A nanobody against the chromophore lyase CpcS/CpeS

The surface covered by the binder lay mainly on the β-strands of CpcS/CpeS, a cyanobacterial chromophore lyase, and extended onto adjoining loops. It combined leucine and valine side chains with charged arginines and glutamates. The binder was a nanobody (VHH) of 115 residues.

Target sequence: MSDTPAFPPEEIGAFLRFCAGEWMSLRSEFALGEAEAAGHEAGEGDEWHSSERGELVVTFLEPAAGHGPGGLRVGPRNSPQRELHFSSDGRFSSGAAGTPAEATLLEGEWELWPDGSLELRLQQEGREVRERIWFTKPNLRLRSTVERQGDGSPERASFSSEIRRVSRPAAGS

Starting binder sequence: QLQLVESGGGLVQAGGSMRLSCAASRNIVFFYMGWHRQAPGKQRELVAKISNKSTDYADSVKGRFTISRDNTKNTVYLQMNSLKVEDTAVYYCAAQDFLGDGSYWGQGTQVTVSS

Modelled complex:
């Protein structure tokens, strides 16, 4: 059997392992609705999106005692990292890196869909964010995020296209 | 993109109080919010952080500073009491996406504590 992990990943643990890497990310954000009313200049030509380039470092975290899906440490290079910890029961938590798990800052739900996409859902104060993550190729990851306000209407969306760095240029390291 | 604007800094005598505010350009419910500070010649350090469920403070400010948030106003506050000269720094508001998408920083506001 090959030493290459199966693709596409078909279970949550394999999916999380596939997320690990250094990613060159392009993220576009879109204001959808009431954000235009809150601070916009009336009329046409209003900016409805923005785009940012960046790097995202993702590290797979082994599950405690070798059981369960594991987790991810995520963040821009040289910035504070966050840790996501996944449970087999479809829940995940997010907290600062190095923080004990019981000090989890926010909890949500995950679902790995038959189309190979991972969905993360967070709800707080009547608001919801959903993010979908999927790979079109082993080194190309896409993410879409929709944030909804209390009446369920979309307020903001983002889309990220991420390419895994497979060889790092020598930068004197 | 999330923009953060601090206000409320200035000059205060030791033992005094000051309240900083951080206005966010949109809803902050899904952000981990915090205050950092950087004194001249020092590295930026965490002062206080707040989620929807908990707060945490650097040991040097515990009992003197209180972080709070008002999600209906998209605003985070830092109440600073019993100020000391060593609290002199530029204070930065910070936000971090719970899903790991990035970190956002304000421009900073100067706090100067005179003896």
């Amino acid at each position: 059997m090959s030493d290459t992990p199966a693709f596409p990943p078909e279970e949550i643990g394999a999916f999380l392992r596939f997320c690990a890497g250094e990613w060159m990310s392009l993220r576009s954000e879109f204001a959808l609705g009431e954000a235009e009313a809150a601070g916009h200049e009336a009329g046409e030509g209003d900016e409805w999106h923005s785009s940012e380039r960046g790097e995202l470092v993702v590290t797979f975290l082994e599950p405690a005692a070798g059981h369960g899906p594991g987790g991810l440490r995520v963040g821009p290079r040289n910035s504070p990292q966050r840790e996501l910890h996944f449970s087999s029961d479809g829940r995940f938590s997010s907290g600062a890196a190095g923080t004990p798990a019981e000090a989890t800052l926010l909890e949500g739900e995950w679902e790995l869909w038959p189309d190979g996409s991972l969905e993360l859902r967070l709800q707080q104060e009547g608001r919801e964010v959903r993010e979908r993550i999927w790979f079109t190729k082993p080194n190309l990851r896409l993410r879409s995020t929709v944030e909804r306000q209390g009446d369920g209407s979309p307020e903001r969306a983002s889309f990220s296209s991420e390419i895994r760095r497979v060889s790092r240029p020598a930068a004197g390291s | 993109q999330l923009q953060l604007v601090e206000s409320g800094g200035g000059l205060v005598q030791a033992g005094g109080s000051m309240r900083l505010s951080c206005a966010a350009s949109r809803n902050i419910v899904f952000f981990y919010m915090g205050w950092h500070r950087q004194a001249p010649g020092k590295q930026r350090e965490l002062v206080a952080k707040i989620s929807n469920k908990s707060t945490d403070y650097a040991d040097s400010v515990k009992g003197r500073f209180t972080i709070s948030r008002d999600n209906t106003k998209n605003t985070v506050y830092l109440q600073m009491n019993s100020l000391k000269v060593e609290d002199t720094a530029v204070y930065y508001c910070a936000a971090q996406d719970f899903l790991g998408d990035g970190s956002y920083w304000g421009q900073g506001t100067q706090v100067t504590v005179s003896s």

All structures and binding outcomes described here were predicted by computation, and none was measured. Each variant was made from, and compared with, the best design at that point, termed the parent. Numbering is sequential along each chain and follows no antibody scheme, and residues belong to the binder unless marked as the target's.

With F30I installed in CDR1, the nanobody was predicted to be an inferior binder. The phenylalanine had lain against target L122, Q123, Q124, R127, E128, V129 and E147, whereas isoleucine reached only target V129 and E147. A smaller, branched side chain probably could not cover this patch as the flat ring had, and F30 was retained.

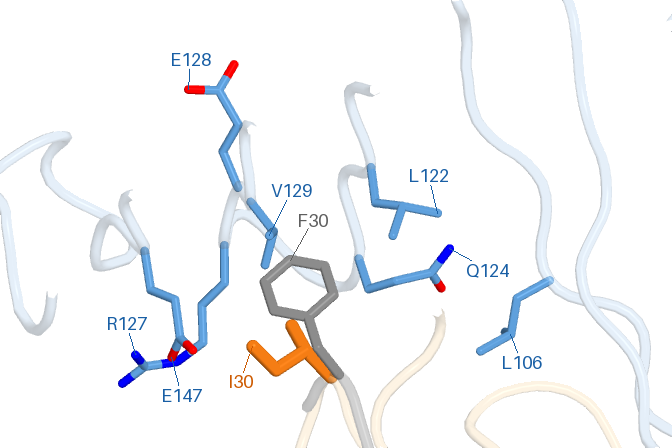
F30I is shown near target L122, Q124, R127, V129 and E147, with the old side chain in gray, the new one in orange and target residues in blue. The close-ups each come from a single predicted structure, whose polar contacts are dashed; the text counts only contacts that most of the models share.

The modelled interaction between the target and the F98M variant was essentially unaffected. This CDR3 residue kept its backbone hydrogen bond to target S94, added another to target R82, and exchanged contact with target L122 for target L106. The flexible, nonpolar methionine appeared to be an adequate substitute, but the parent was kept.

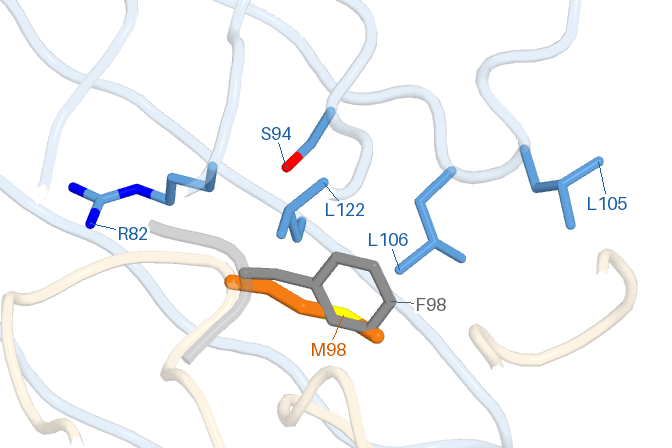
F98M is shown with target R82, S94, L106 and L122.

Once Y32F was introduced into CDR1, predicted binding became tighter. Tyrosine had only grazed target L105, while phenylalanine settled against target R82, S94, T104, L105 and L106. Removing the hydroxyl may have let the ring sit closer without the cost of burying a polar group. This variant became the parent.

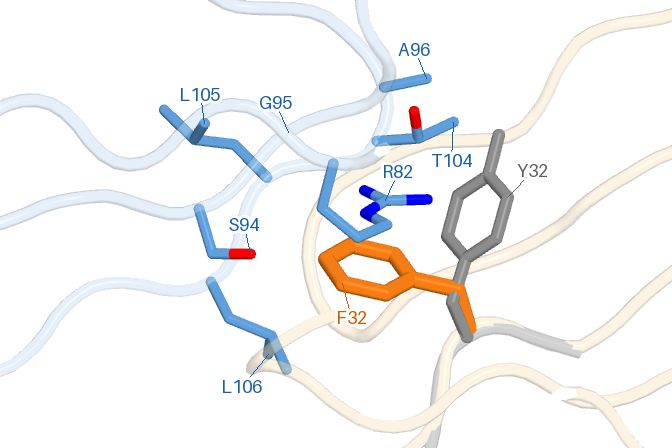
Y32F is shown with target R82, S94, T104, L105 and L106.

The S51H variant was predicted to bind about as tightly as the parent. In CDR2, serine had touched target T104 and hydrogen-bonded to the backbone of target L105; histidine leaned on target L106 instead. New salt bridges, from R26 to target E29 and from R69 to target E125, may have offset the loss. The change was not adopted.

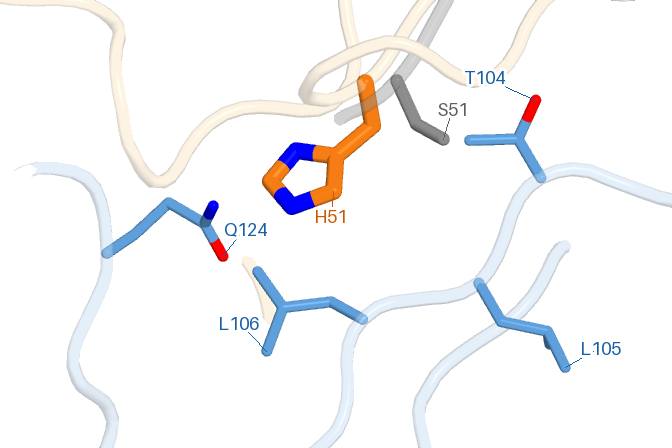
S51H is shown beside target T104, L105, L106 and Q124.

Carrying S51K, the binder was expected to attach less firmly. Lysine contacted target T104 and L106 but lacked the hydrogen bond to target L105. Histidine had lost that bond too without penalty, so its absence alone did not explain the result. A charge held against leucine may have been costly, and serine stayed.

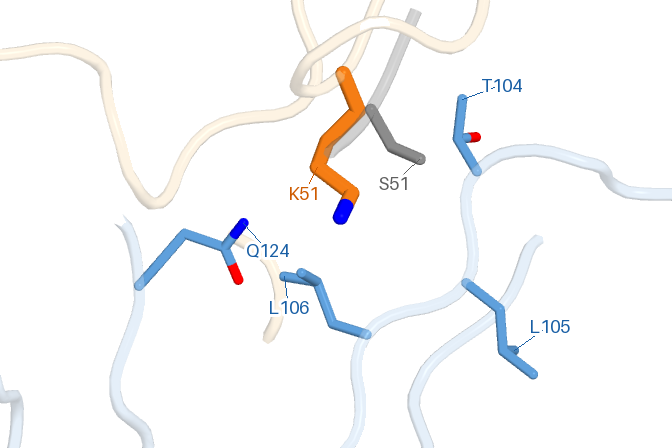
S51K is shown beside target T104, L105, L106 and Q124.

With K53G/S54G installed in CDR2, the nanobody was predicted to be a superior binder. K53 gave up a salt bridge to target E107 and S54 a hydrogen bond to the backbone of target T104, and the glycines merely brushed that loop. However, K49 gained a salt bridge to target E102, and S51 reached target L106. Glycine's backbone freedom may have helped these neighbors settle, although neither change was tested alone. Both were carried forward.

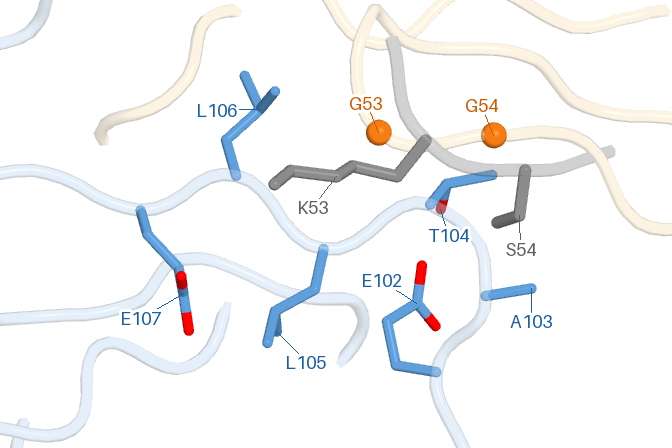
K53G/S54G is shown along target residues E102 to E107.

The modelled interaction between the target and the G100T variant suffered greatly. The CDR3 glycine had sat lightly against target L56, V74, G75, P76 and R82. Threonine met target R27 and made a backbone hydrogen bond to target R82, but F32 lost target S94 and L106, and the K49 salt bridge broke. A β-branched residue here probably distorted the loop and disturbed contacts beyond it, and glycine was retained.

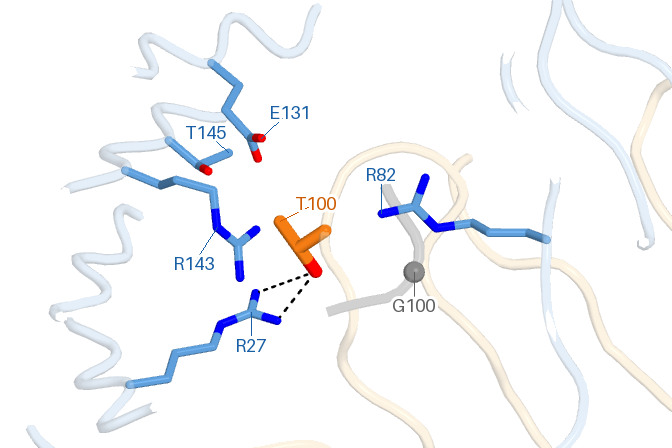
G100T is shown near target R27, R82, E131 and R143, with the old binder laid onto the new pose.

Once R26D/F30L was introduced into CDR1, predicted binding became much weaker. Arginine had rested against target R156 despite their like charges, and aspartate faced a like charge of its own in target E155. Leucine kept target R127, V129 and E147 but lost the rest of the ring's patch. That loss resembled the one with F30I, although either change could have contributed. Neither was kept.

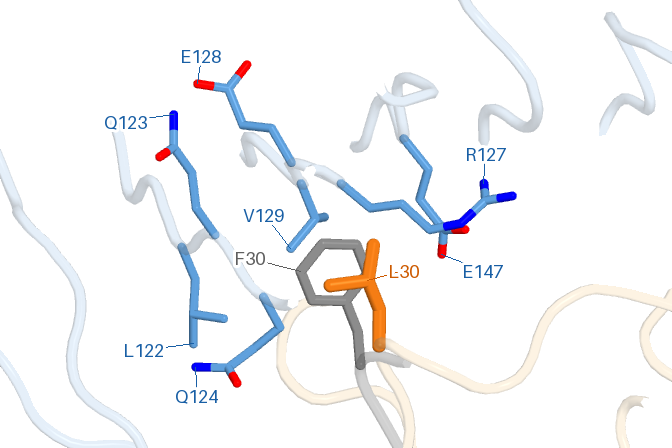
F30L is shown with target L122, Q124, R127, V129 and E147.

The R26E/N27Y/F98W variant was predicted to bind far less tightly than the parent. E26 formed a salt bridge with target R156 but approached the like-charged target E29, and Y27 still touched target R127. Tryptophan kept the contacts F98 made in this parent, with target F92, S94, L122 and V129, and added target L120 and E131. The contacts did not explain so large a decline, and the variant was discarded.

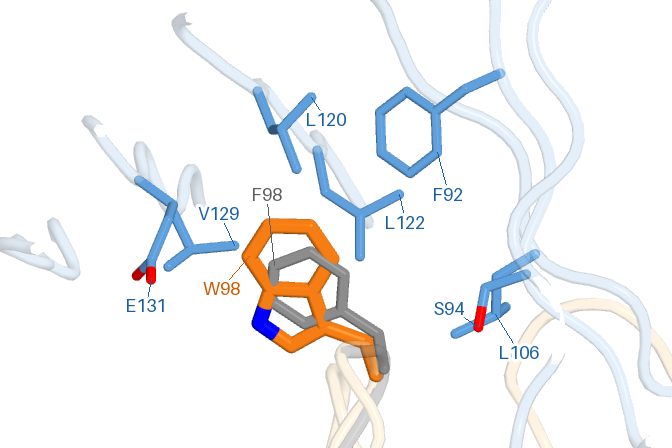
F98W is shown among target F92, S94, L120, L122, V129 and E131.

Carrying T55Y/G100Y, the binder was expected to attach much less firmly. Both positions had made only faint contact before. Y55 in CDR2 now formed a backbone-to-backbone hydrogen bond with target A103, and Y100 lay against target V74 and R143, while the K49 salt bridge was lost. Crowding at position 100 would fit the G100T result, but a cost from T55Y could not be excluded. The parent stood.

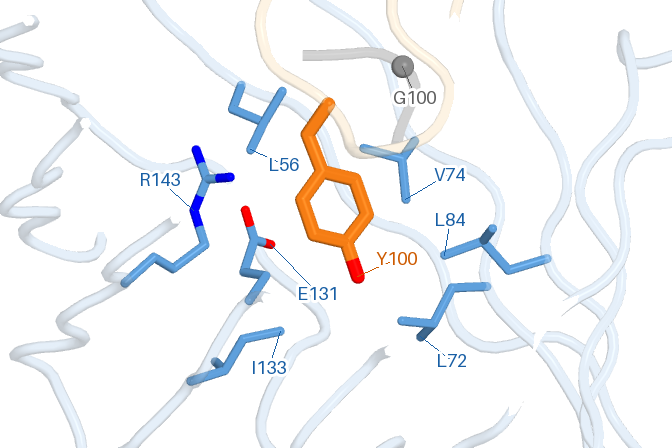
G100Y is shown near target L56, V74, L84 and R143.

With R26Y/F98Y installed, the nanobody was predicted to be an inferior binder. Y26 kept contact with target R156 without the charge repulsion. Y98 hydrogen-bonded to the backbone of target T104 and touched target L106, but left target F92, L122 and V129. The pose shifted, and F32 lost target T104 and L106. The added hydroxyl may have drawn residue 98 from its nonpolar site. Both changes were dropped.

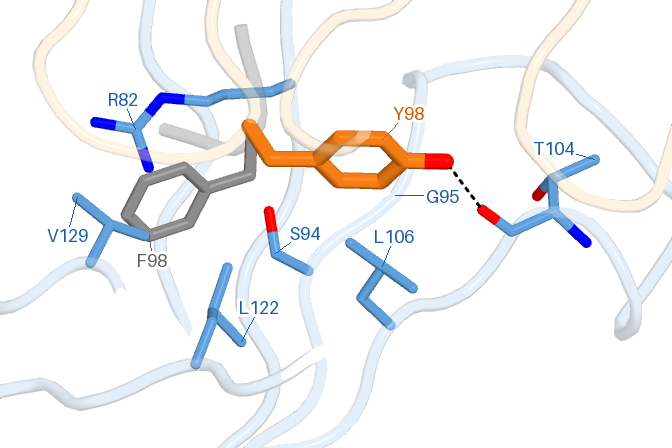
F98Y is shown with target R82, S94, T104, L106 and L122.

The modelled interaction between the target and the N27Q/F98N/G100F variant suffered severely. The binder could not be placed reliably, so no new contacts could be assigned. Plausibly, polar asparagine was a poor replacement for the ring beside target F92, L122 and V129, and phenylalanine was too bulky for position 100. The parent was retained.

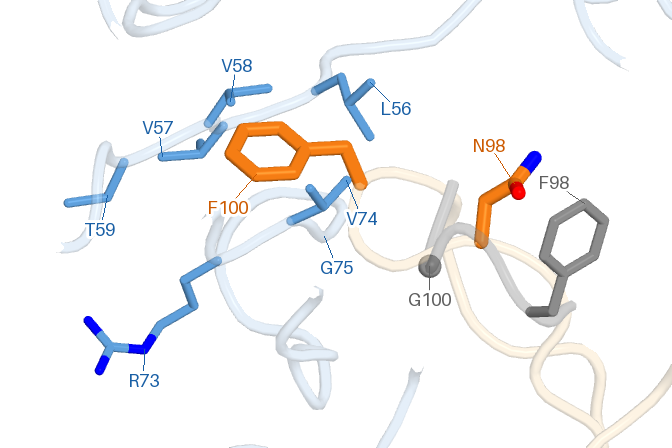
F98N and G100F are shown near target L56, V74 and G75, with the variant laid onto the earlier design's pose.

Once F31L/D101E/S103F was introduced, predicted binding became tighter. Position 31 in CDR1 made no consistent contact before or after. In CDR3, the longer E101 preserved the salt bridges to target R27 and R143 and now also lay along the latter, though it remained near the like-charged target E131. F103 covered target S79 and P80, where serine had only skimmed the proline. Either CDR3 change could have improved the fit, but no change was isolated. All three entered the parent.

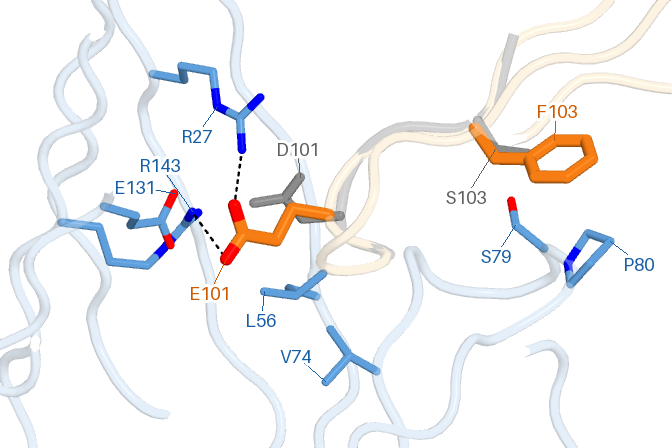
D101E and S103F are shown with target R27, S79, P80, E131 and R143.

The N52T variant was predicted to bind about as tightly as the parent. At this CDR2 position, threonine preserved the hydrogen bond and close contact with target Q124 while giving up target E125. Either small polar side chain seemed sufficient, and asparagine remained.

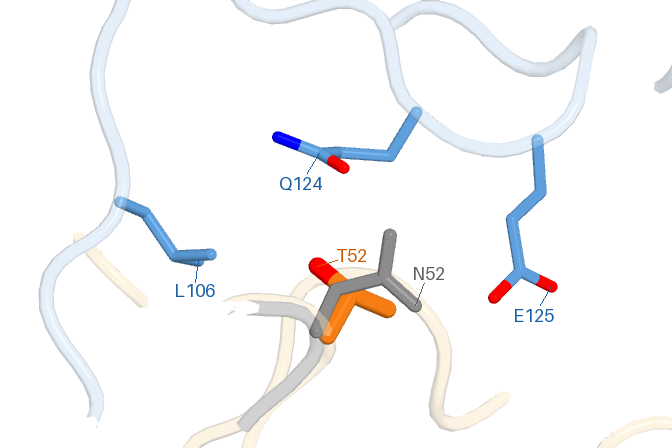
N52T is shown beside target L106, Q124 and E125.

Carrying D56F/G100V, the binder was expected to attach far less firmly. Residue 56 in CDR2 exchanged target A103 for target P100, and valine met target R27 and T145. Meanwhile, F32 lost contact with target R82, Q96 lost its hydrogen bond to that arginine, and the K49 salt bridge broke. Valine may have acted like the similarly shaped threonine, although D56F was not tested separately. Neither change was kept.

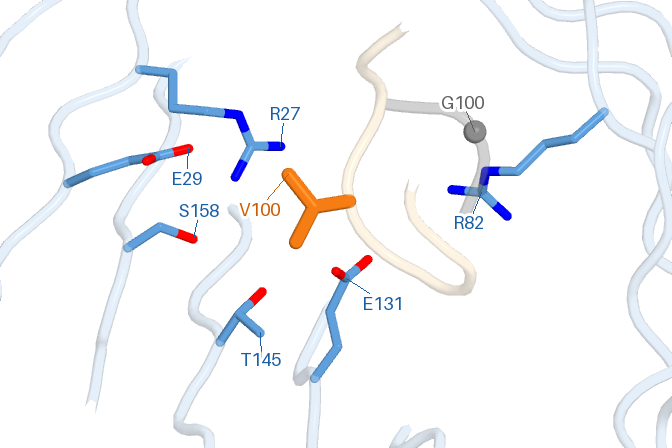
G100V is shown near target R27, R82 and T145, with the old binder laid onto the new pose.

With N27Y/L99M/G100I installed, the nanobody was predicted to be a greatly inferior binder. Y27 maintained the hydrogen bond to target R127, and M99 added target V129 and T145 to leucine's contacts with target L120 and E131. Isoleucine scarcely reached target R82, while Q96 lost its bond to the backbone of target P80 and K49 its salt bridge. Replacing the glycine was again a likely cause, and the variant was set aside.

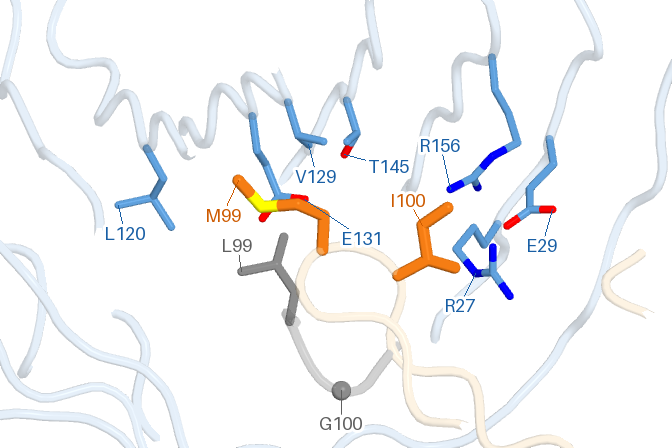
L99M and G100I are shown near target L120, V129, E131 and T145, with the old binder laid onto the new pose.

The modelled interaction between the target and the F30D/S51Y variant suffered greatly. Of the ring's former partners, aspartate retained only target E147, a like charge. Y51 lost the serine's hold on target T104 and L106 and hardly met target Q124. The pose shifted, and R26, N27 and V29 all lost contacts, suggesting that CDR1 had been partly unseated. The parent was kept.

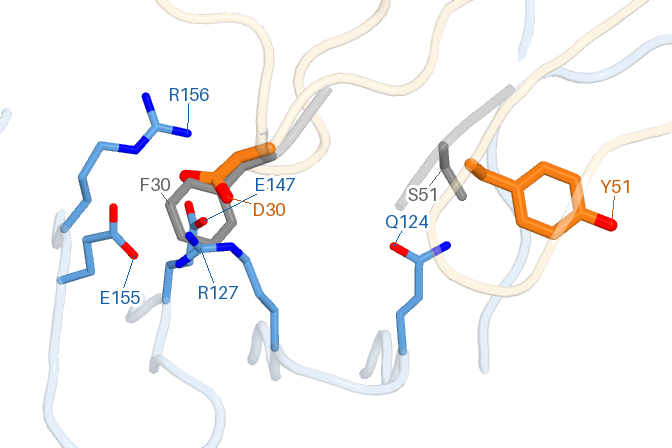
F30D/S51Y is shown near target Q124, R127 and E147, with the old binder laid onto the new pose.

Once V29K/F98L was introduced, predicted binding became much weaker. In CDR1, valine had rested on target Q124 and R127; lysine kept only the arginine, placing positive charges together. L98 held target S94 and L122 and gained target L106, but lost target F92 and V129. F30 also lost target L122 and Q123. Because methionine had been tolerated at position 98 in an earlier parent, repulsion at position 29 was a plausible contributor. Neither change was adopted.

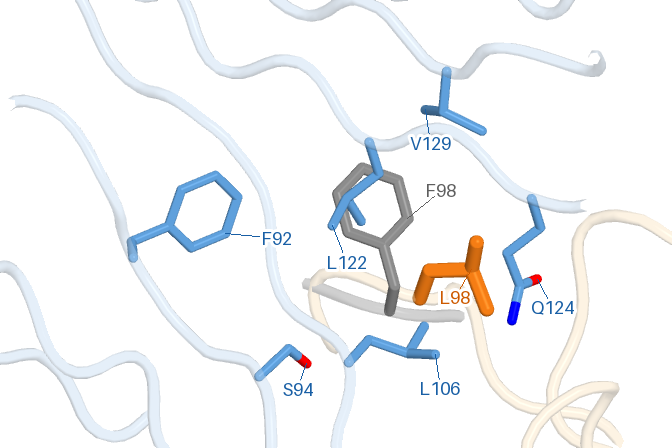
F98L is shown with target F92, S94, L106, L122 and V129.

The best design overall carried F31L/Y32F/K53G/S54G/D101E/S103F. It was predicted to bind far more tightly than the starting design, and its interface was modelled with confidence.

Final binder sequence: QLQLVESGGGLVQAGGSMRLSCAASRNIVFLFMGWHRQAPGKQRELVAKISNGGTDYADSVKGRFTISRDNTKNTVYLQMNSLKVEDTAVYYCAAQDFLGEGFYWGQGTQVTVSS

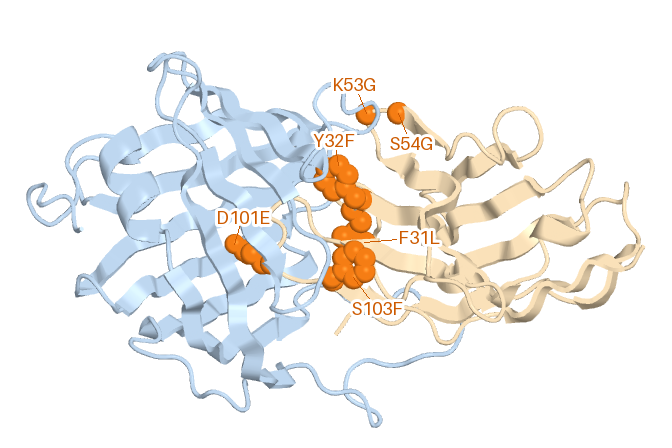
The whole final complex is shown with the target in pale blue, the binder in pale orange and side chains that differ from the start as orange spheres.

Taken together, the predictions favored an interface built around phenylalanines. F30 spanned the target strands near L122, R127 and V129, and every variant that replaced it fared worse. F32 fitted against target R82, S94 and L106 better than tyrosine did. Position 98 suited a nonpolar side chain, phenylalanine or methionine, while its other replacements failed in combinations that left their own effects uncertain. Around these residues, the favored design had an acid at position 101 for target R27 and R143, a ring at 103 over target P80, and small polar residues at 51 and 52 for target T104 and Q124. E101 and F103 were supported only as a set with L31, and the glycines at 53 and 54 only as a pair.

The predictions most consistently disfavored replacing G100: threonine alone was highly damaging, and every combination that put a side chain there also fared much worse. They further argued against lysine at position 51 and, less directly, against a positive charge at 29 beside target R127 or a negative one at 30 beside target E147. Extra local contacts were no guarantee of tighter predicted binding, particularly when F32 was displaced or K49 lost its salt bridge to target E102.